# A minibinder against a winged helix-turn-helix repressor

The surface covered on the target, a winged helix-turn-helix transcription repressor, consisted of a short strand and the helices and loops around it. The strand offered backbone hydrogen bonds, while the helices presented a mixture of nonpolar and polar side chains. An 82-residue minibinder met this surface with a beta sheet and a helix. Every structure and outcome described here was computed, and none was measured.

Target sequence: MSDTKIKDMFFTIPIKWVLDNNFKSGEFRLLLYIFSIADNEGEINKTIGMLASAIQEKESVISKYLKRLSELNYISVTPERTNSYNLYRKIKILKLFEE

Starting binder sequence: GPADEILRLEGLIERLVDPEAVLRLAAVVRRDGRLYAVVEHRIGDQEPLRIGFELPPADLPPEEAFAQAAEVYDRMARILRQ

In silico complex, binder last:
């Protein structure tokens, strides 16, 4: 009937990300999570609190990980305020399928 | 295609990488002419992240595919334990 469930068994990342050992463990764990929930264009929209809960870290640590991943050009981060109490981050994966 | 070749199934290697996190080499599969190492990462009680790494070349014999998959797994484990 539908063939779509096979494509959802696992997501793929470039093996080079593992071979280039530039990550602290929390940074890599966050990158893996971001990749796992990104849409078809490699984008997610989440608050810092949502990310912190997802990988069981403090919010202040997540901000540092996002800054580091952005400095390494794995992602770009655009803060978006949706109201006075919620600040979402639009995060785009930059190194998709890179050699 | 639809008749994927599973070269090795789960239970290959599993280690703690953090007191509340596990990394497991779950499978080595050939799908659509491409070879993948499948690694699962579970944080606490959350559903595992299932990550595939394409292993070039796509036509490796099973023994070599296992060796490459284990190397990828070991490198991931080292990163996640830091």
């Amino acid at each position: 009937m539908s063939d779509t469930k096979i494509k959802d068994m696992f997501f793929t990342i470039p093996i080079k990300w593992v071979l280039d050992n530039n990550f602290k463990s929390g940074e890599f764990r966050l990158l893996l999570y971001i990749f796992s929930i990104a849409d078809n264009e490699g984008e997610i929209n989440k608050t810092i609190g949502m990310l912190a809960s997802a990988i069981q870290e403090k919010e202040s640590v997540i901000s540092k990980y996002l800054k580091r991943l952005s400095e390494l050009n794995y992602i770009s981060v655009t803060p978006e305020r949706t109201n006075s109490y919620n600040l979402y981050r639009k995060i785009k994966i930059l190194k998709l399928f890179e050699e | 295609g639809p008749a994927d070749e599973i070269l090795r199934l789960e239970g290959l290697i599993e280690r703690l990488v953090d007191p509340e996190a596990v990394l497991r080499l779950a499978a080595v599969v050939r799908r659509d002419g491409r070879l993948y190492a499948v690694v699962e990462h579970r944080i606490g009680d959350q559903e595992p992240l299932r990550i595939g790494f394409e292993l070039p070349p796509a036509d490796l014999p099973p023994e070599e595919a296992f060796a490459q998959a284990a190397e990828v797994y070991d490198r991931m484990a080292r990163i996640l334990r830091q």

Each variant was made from the working design, meaning the best binder up to that point, and was compared with it. All replacements were in the binder.

## The sheet and the end of the helix

The first variant was F53R+R81P. Binder Phe53, on the strand that paired with the target, lay against target Ile13 and Val18, while binder Arg81, at the end of the helix, only grazed target Ser25. The predicted interface after these replacements was far less stable, and the starting design was kept.

No reliable bound arrangement emerged. Arginine may have brought a charge into a nonpolar patch, and proline may have distorted the helix end, but their effects could not be separated.

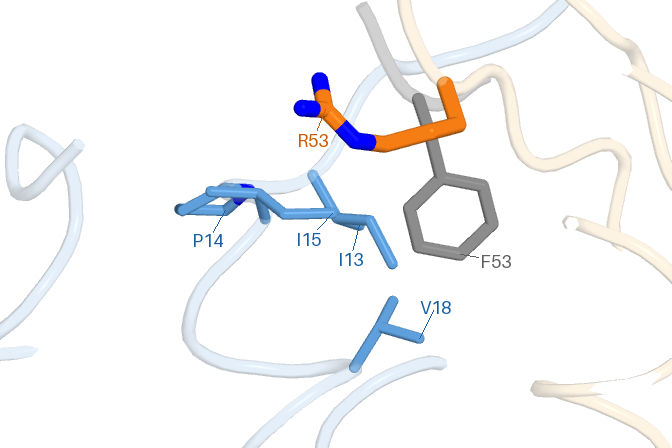
F53R near target Ile13, Ile15 and Val18, with the old side chain gray, the new one orange and target residues blue. Here and below, any dashes link polar atoms that lie close in one sampled model; some don't hold up in repeat predictions, and the text doesn't count them.

In V38D+G44H, binder Val38 had rested on target Phe10, and the binder's loop residue Gly44 had brushed target Gln56. The computed verdict was greatly reduced binding, so the variant was dropped.

Neither new residue held a steady contact. The binder shifted, parting its Arg31 from target Phe10 and breaking the hydrogen bond between its His41 and target Arg29. A carboxylate is costly to bury against an aromatic ring, although the loss of a flexible glycine could also have mattered.

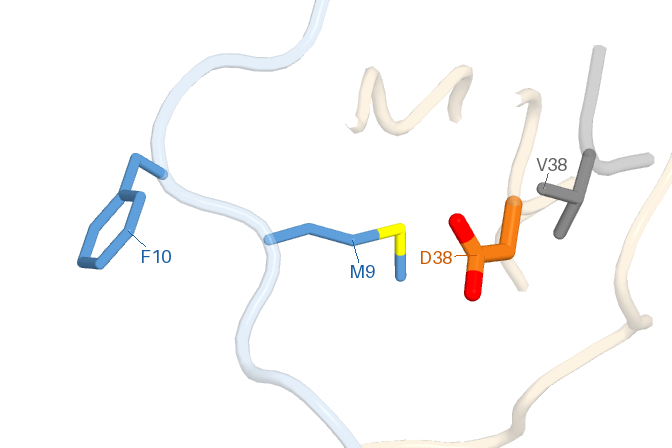
V38D beside target Met9 and Phe10.

R31H+L80Y changed binder Arg31, which leaned on target Phe10, and binder Leu80, which reached from the helix to target Phe28 and Arg29. Computationally, this binder bound less favorably than the working design and was set aside.

His31 touched target Ile6 instead, and Tyr80 met target Ser25 and Phe28. The hydrogen bond from binder His41 disappeared, as did the contact between binder Val72 and target Ile15. The larger tyrosine may have nudged the helix, though it was not tested alone.

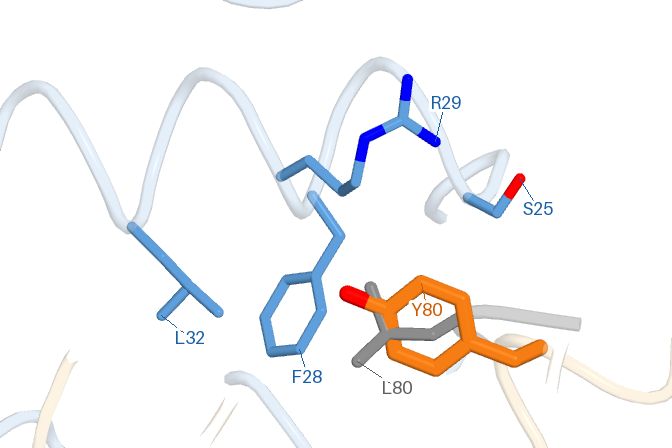
L80Y among target Ser25, Phe28, Arg29 and Leu32.

## The pairing strand and its surroundings

P56S replaced a proline that sat in a binder loop beyond the pairing strand and had no lasting contact with the target. This replacement strengthened the predicted interaction and entered the working design.

Ser56 made no steady contact either. Elsewhere, binder Leu49 gained target Ser36 and binder Glu71 gained target Leu19, while some packing against target Arg29 and Gln56 was lost. A freer loop may have let the binder settle differently, but the contacts did not clearly explain the gain.

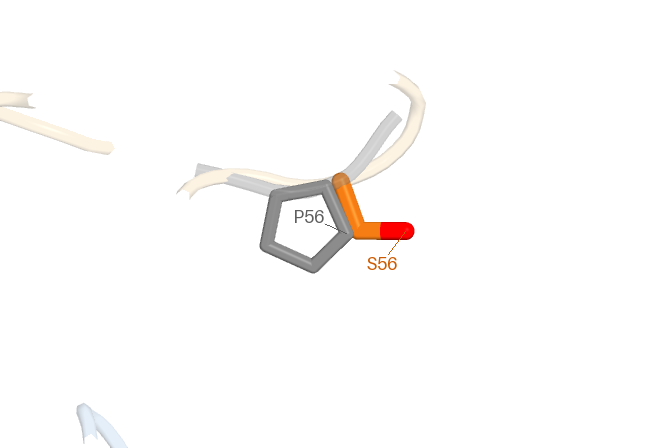
P56S, with no target residue near enough to be drawn.

L49I+I51V altered the pairing strand itself, where binder Leu49 touched target Leu32 and Ser36, and binder Ile51 touched target Phe11 and Ile13. The sequence containing this pair was predicted to bind more tightly, and both replacements were carried forward.

Ile49 kept the old partners and added target Phe11 and Tyr33. Val51, although smaller than its predecessor, added target Leu32. Side chains branched at the beta carbon suit strands, and this combination plausibly fitted better between the target's strand and helix. The credit belonged to the pair.

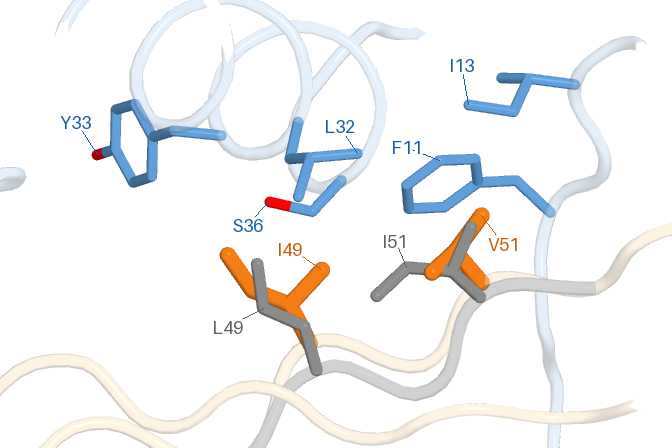
L49I+I51V with target Phe11, Ile13, Leu32, Tyr33 and Ser36.

D4Y+R8K fell on the binder's first strand, where Asp4 lay against target Lys7 and Arg8 had no regular target partner. The modelled interface was about as stable as before, and the working design stayed as it was.

Tyr4 found no steady contact, and Lys8 only skimmed target Asp3. In this setting, both positions appeared peripheral.

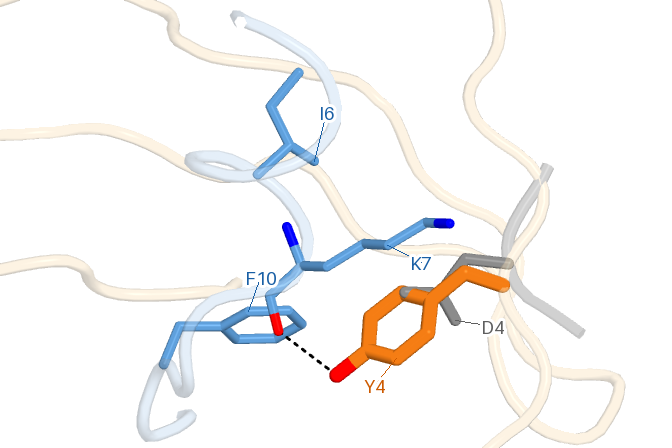
D4Y near target Ile6, Lys7 and Phe10.

V51Y put an aromatic ring in place of binder Val51, which sat among target Phe11, Ile13 and Leu32. The predicted verdict was sharply reduced binding, so valine stayed.

Tyr51 still touched target Ile13 and Leu32 but lost Phe11. Farther away, binder Tyr36 left target Thr12, and binder His41 lost its hydrogen bond to target Arg29. Since isoleucine and valine had both been accommodated, tyrosine was probably too bulky for this space and disturbed the neighboring sheet.

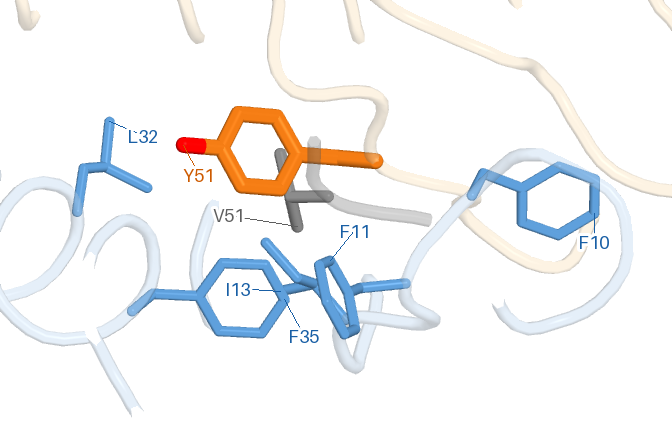
V51Y among target Phe11, Ile13, Leu32 and Phe35.

R50T+F53L involved the same strand. Binder Arg50 lay on target Phe10 and shared a backbone hydrogen bond with target Phe11, while binder Phe53 covered target Ile13, Ile15 and Val18. Computationally, the variant bound comparably to the working design, and it was not adopted.

Thr50 preserved both interactions, and Leu53 kept target Ile13 and Val18. Threonine favors strands and leucine remains nonpolar, which may explain why the pair was tolerated.

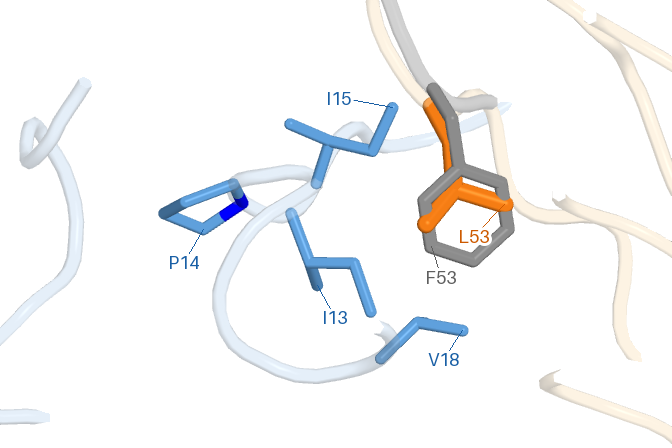
F53L beside target Ile13, Pro14, Ile15 and Val18.

## The target's N-terminal segment

In D4Y+R31E, binder Asp4 had touched target Lys7, and binder Arg31 had touched target Phe10. Together, the replacements strengthened the computed interaction, and the variant became the working design.

Glu31 lay against target Lys5 and Ile6 and hydrogen bonded to the backbone of Ile6 and Lys7. Binder Tyr4 and Val29 also met target Ile6, and binder Asp32 formed a salt bridge with target Lys5. A carboxylate can accept hydrogen bonds from exposed backbone amides at the start of a helix, which plausibly anchored this segment. D4Y had brought no gain alongside R8K, pointing toward Glu31, although tyrosine may have helped in the new setting.

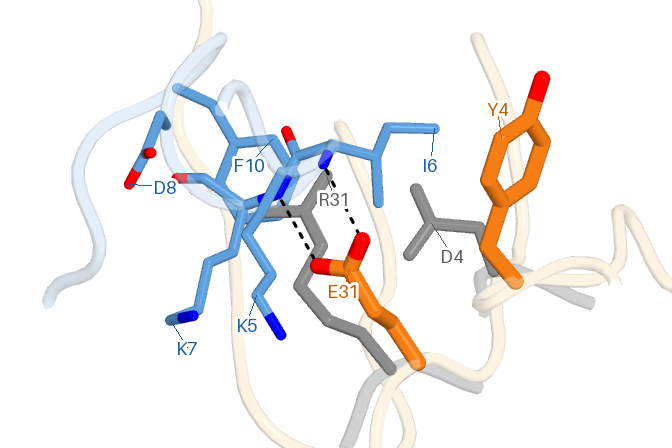
D4Y+R31E with target Lys5, Ile6, Lys7, Asp8 and Phe10.

R50F exchanged binder Arg50, still resting on target Phe10 and paired by its backbone with target Phe11. The sequence containing it was predicted to bind more loosely and was discarded.

Phe50 retained both interactions, but binder Tyr36 lost target Thr12 and binder His41 lost target Arg29. The ring gained no new partner and may have shifted the sheet at the expense of other contacts.

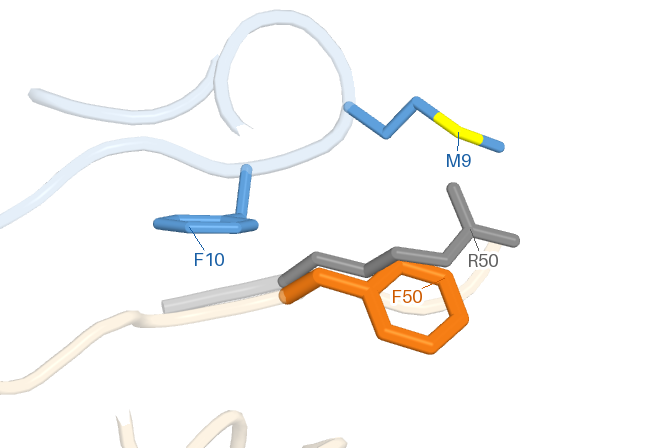
R50F next to target Met9 and Phe10.

R50P placed proline at the same binder position, where arginine had engaged target Phe10 and Phe11. The resulting interface was less stable in the prediction, so Arg50 remained.

The contacts did not explain this, since Pro50 kept both the packing and the backbone hydrogen bond, presumably through its carbonyl. Proline lacks an amide hydrogen and restricts the backbone, so it may have strained the strand.

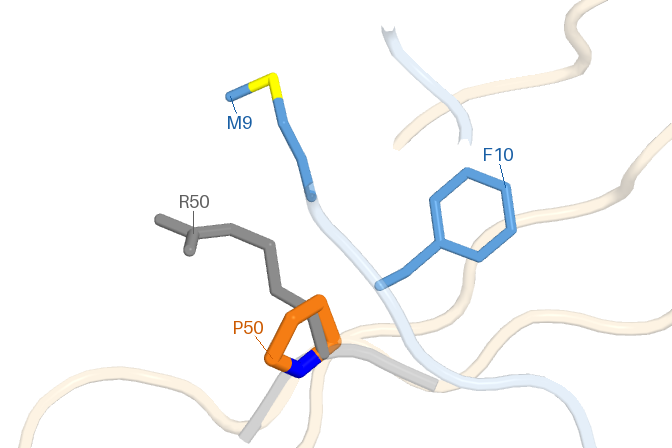
R50P next to target Met9 and Phe10.

## The two flanks of the interface

E20W changed a binder loop glutamate that had only a glancing contact with target Gln56. The computed verdict was essentially unchanged binding, and Glu20 was retained.

Trp20 lay against target Arg29 and Gln56, while the backbone of binder Leu80 lost a hydrogen bond to that arginine. The added packing and the lost bond may have offset each other.

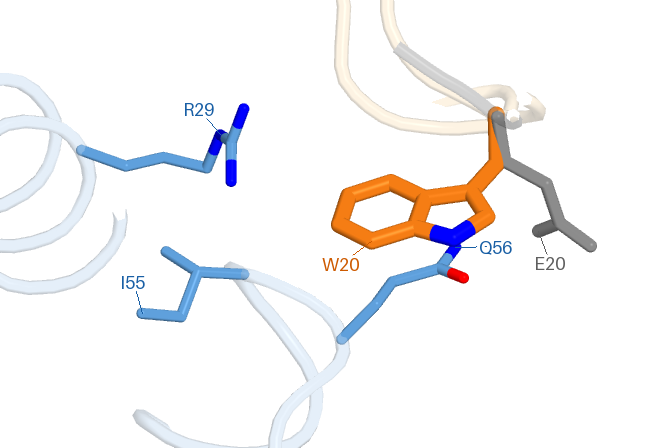
E20W near target Arg29, Ile55 and Gln56.

E31R+H41V involved both flanks. Binder Glu31 had held the target from Lys5 to Lys7, and binder His41 had touched and hydrogen bonded to target Arg29. Computationally, this binder compared unfavorably with the working design and was not kept.

Arg31 bonded only to the backbone of target Lys7. The salt bridge from binder Asp32 vanished, along with the contacts of binder Tyr4 and Val29 with target Ile6. Val41, whose side chain cannot hydrogen bond, scarcely reached target Leu32. Losses on either flank could have accounted for the result.

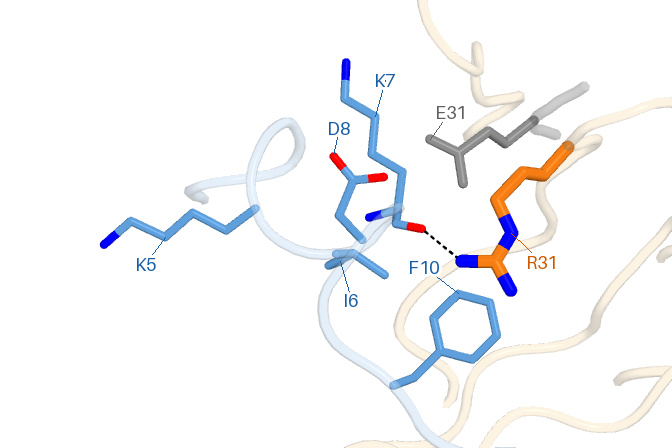
E31R with target Lys5, Ile6, Lys7 and Asp8.

## The helix face and the sheet

E31Y+I79Y replaced binder Glu31, with its bonds to the backbone of target Ile6 and Lys7, and binder Ile79, which sat on the helix against target Val18 and Phe28. The pair greatly weakened the predicted interaction and was dropped.

Tyr31 touched target Ile6 and Lys7 and bonded to the Ile6 backbone, but the salt bridge from binder Asp32 was lost. Tyr79 left target Phe28 and hydrogen bonded to the backbone of target Val18 and Asn21. These new bonds apparently did not make up for the lost charge pairing and nonpolar packing.

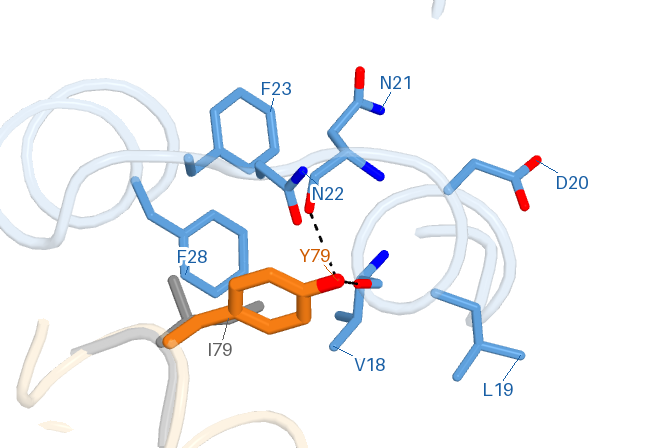
I79Y among target Val18, Asn21, Asn22 and Phe28.

V38D+I79Q changed binder Val38, which touched target Phe10, and binder Ile79, which touched target Val18 and Phe28. This sequence was expected to bind far more loosely, and the working design stood.

The binder could not be placed on the target with confidence. Both replacements put polar groups where nonpolar side chains had met aromatic rings, so either could have been responsible.

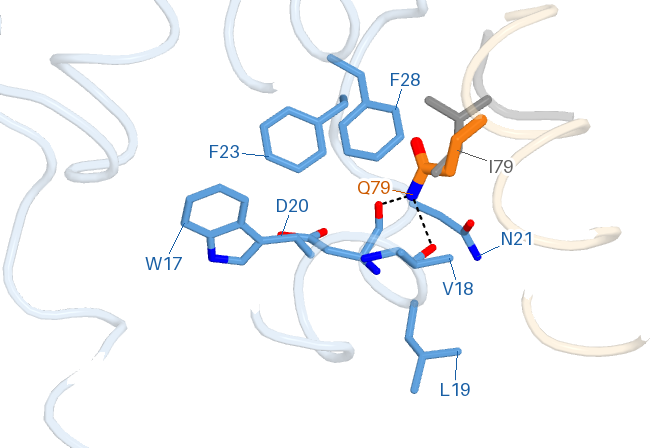
I79Q near target Val18, Asn21, Phe23 and Phe28.

In G44E+I79H, binder Gly44 had lightly touched target Gln56, and binder Ile79 had again bridged target Val18 and Phe28. The modelled interface was far less stable, and neither replacement was kept.

His79 still met both partners, and Glu44 had no steady contact. However, binder His41 and Ile43 both lost hold of target Arg29. Removing glycine may have reshaped the loop beside them, or the more polar histidine may have suited its patch poorly.

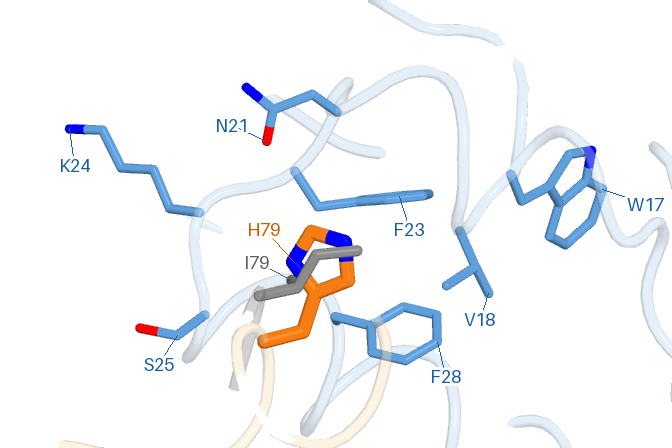
I79H near target Val18, Phe23, Ser25 and Phe28.

## The whole interface

The best design overall was the one reached with D4Y+R31E, which also carried P56S and L49I+I51V. Its predicted binding was far better than that of the starting design, and its interface was modelled with confidence.

Final binder sequence: GPAYEILRLEGLIERLVDPEAVLRLAAVVREDGRLYAVVEHRIGDQEPIRVGFELSPADLPPEEAFAQAAEVYDRMARILRQ

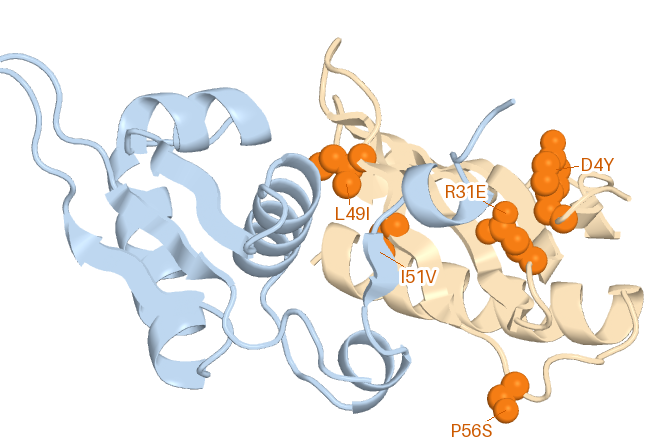
The final complex, with the target pale blue, the binder pale orange and side chains that differ from the start as orange spheres.

The predictions favored a binder strand paired with target Phe11 and Ile13 through the backbone of binder positions 50 and 52. Compact, branched nonpolar residues at binder positions 49 and 51 suited the space beside target Leu32. Position 53 appeared to need a hydrophobic side chain, with leucine tolerated alongside threonine at 50. Around this core, the favored designs kept binder Val38 on target Phe10, and binder Ile79 and Leu80 on target Phe28.

On the flanks, the predictions favored specific polar contacts. Binder Glu31, accompanied by Tyr4, bonded to the backbone of target Ile6 and Lys7, binder Asp32 paired with target Lys5, and binder His41 hydrogen bonded to target Arg29.

The clearest things to avoid in the binder were tyrosine at 51 and phenylalanine or proline at 50. The predictions also disfavored charge at 38 or 53, polar or aromatic replacements at 79, and loss of Gly44, although that evidence came only from paired replacements.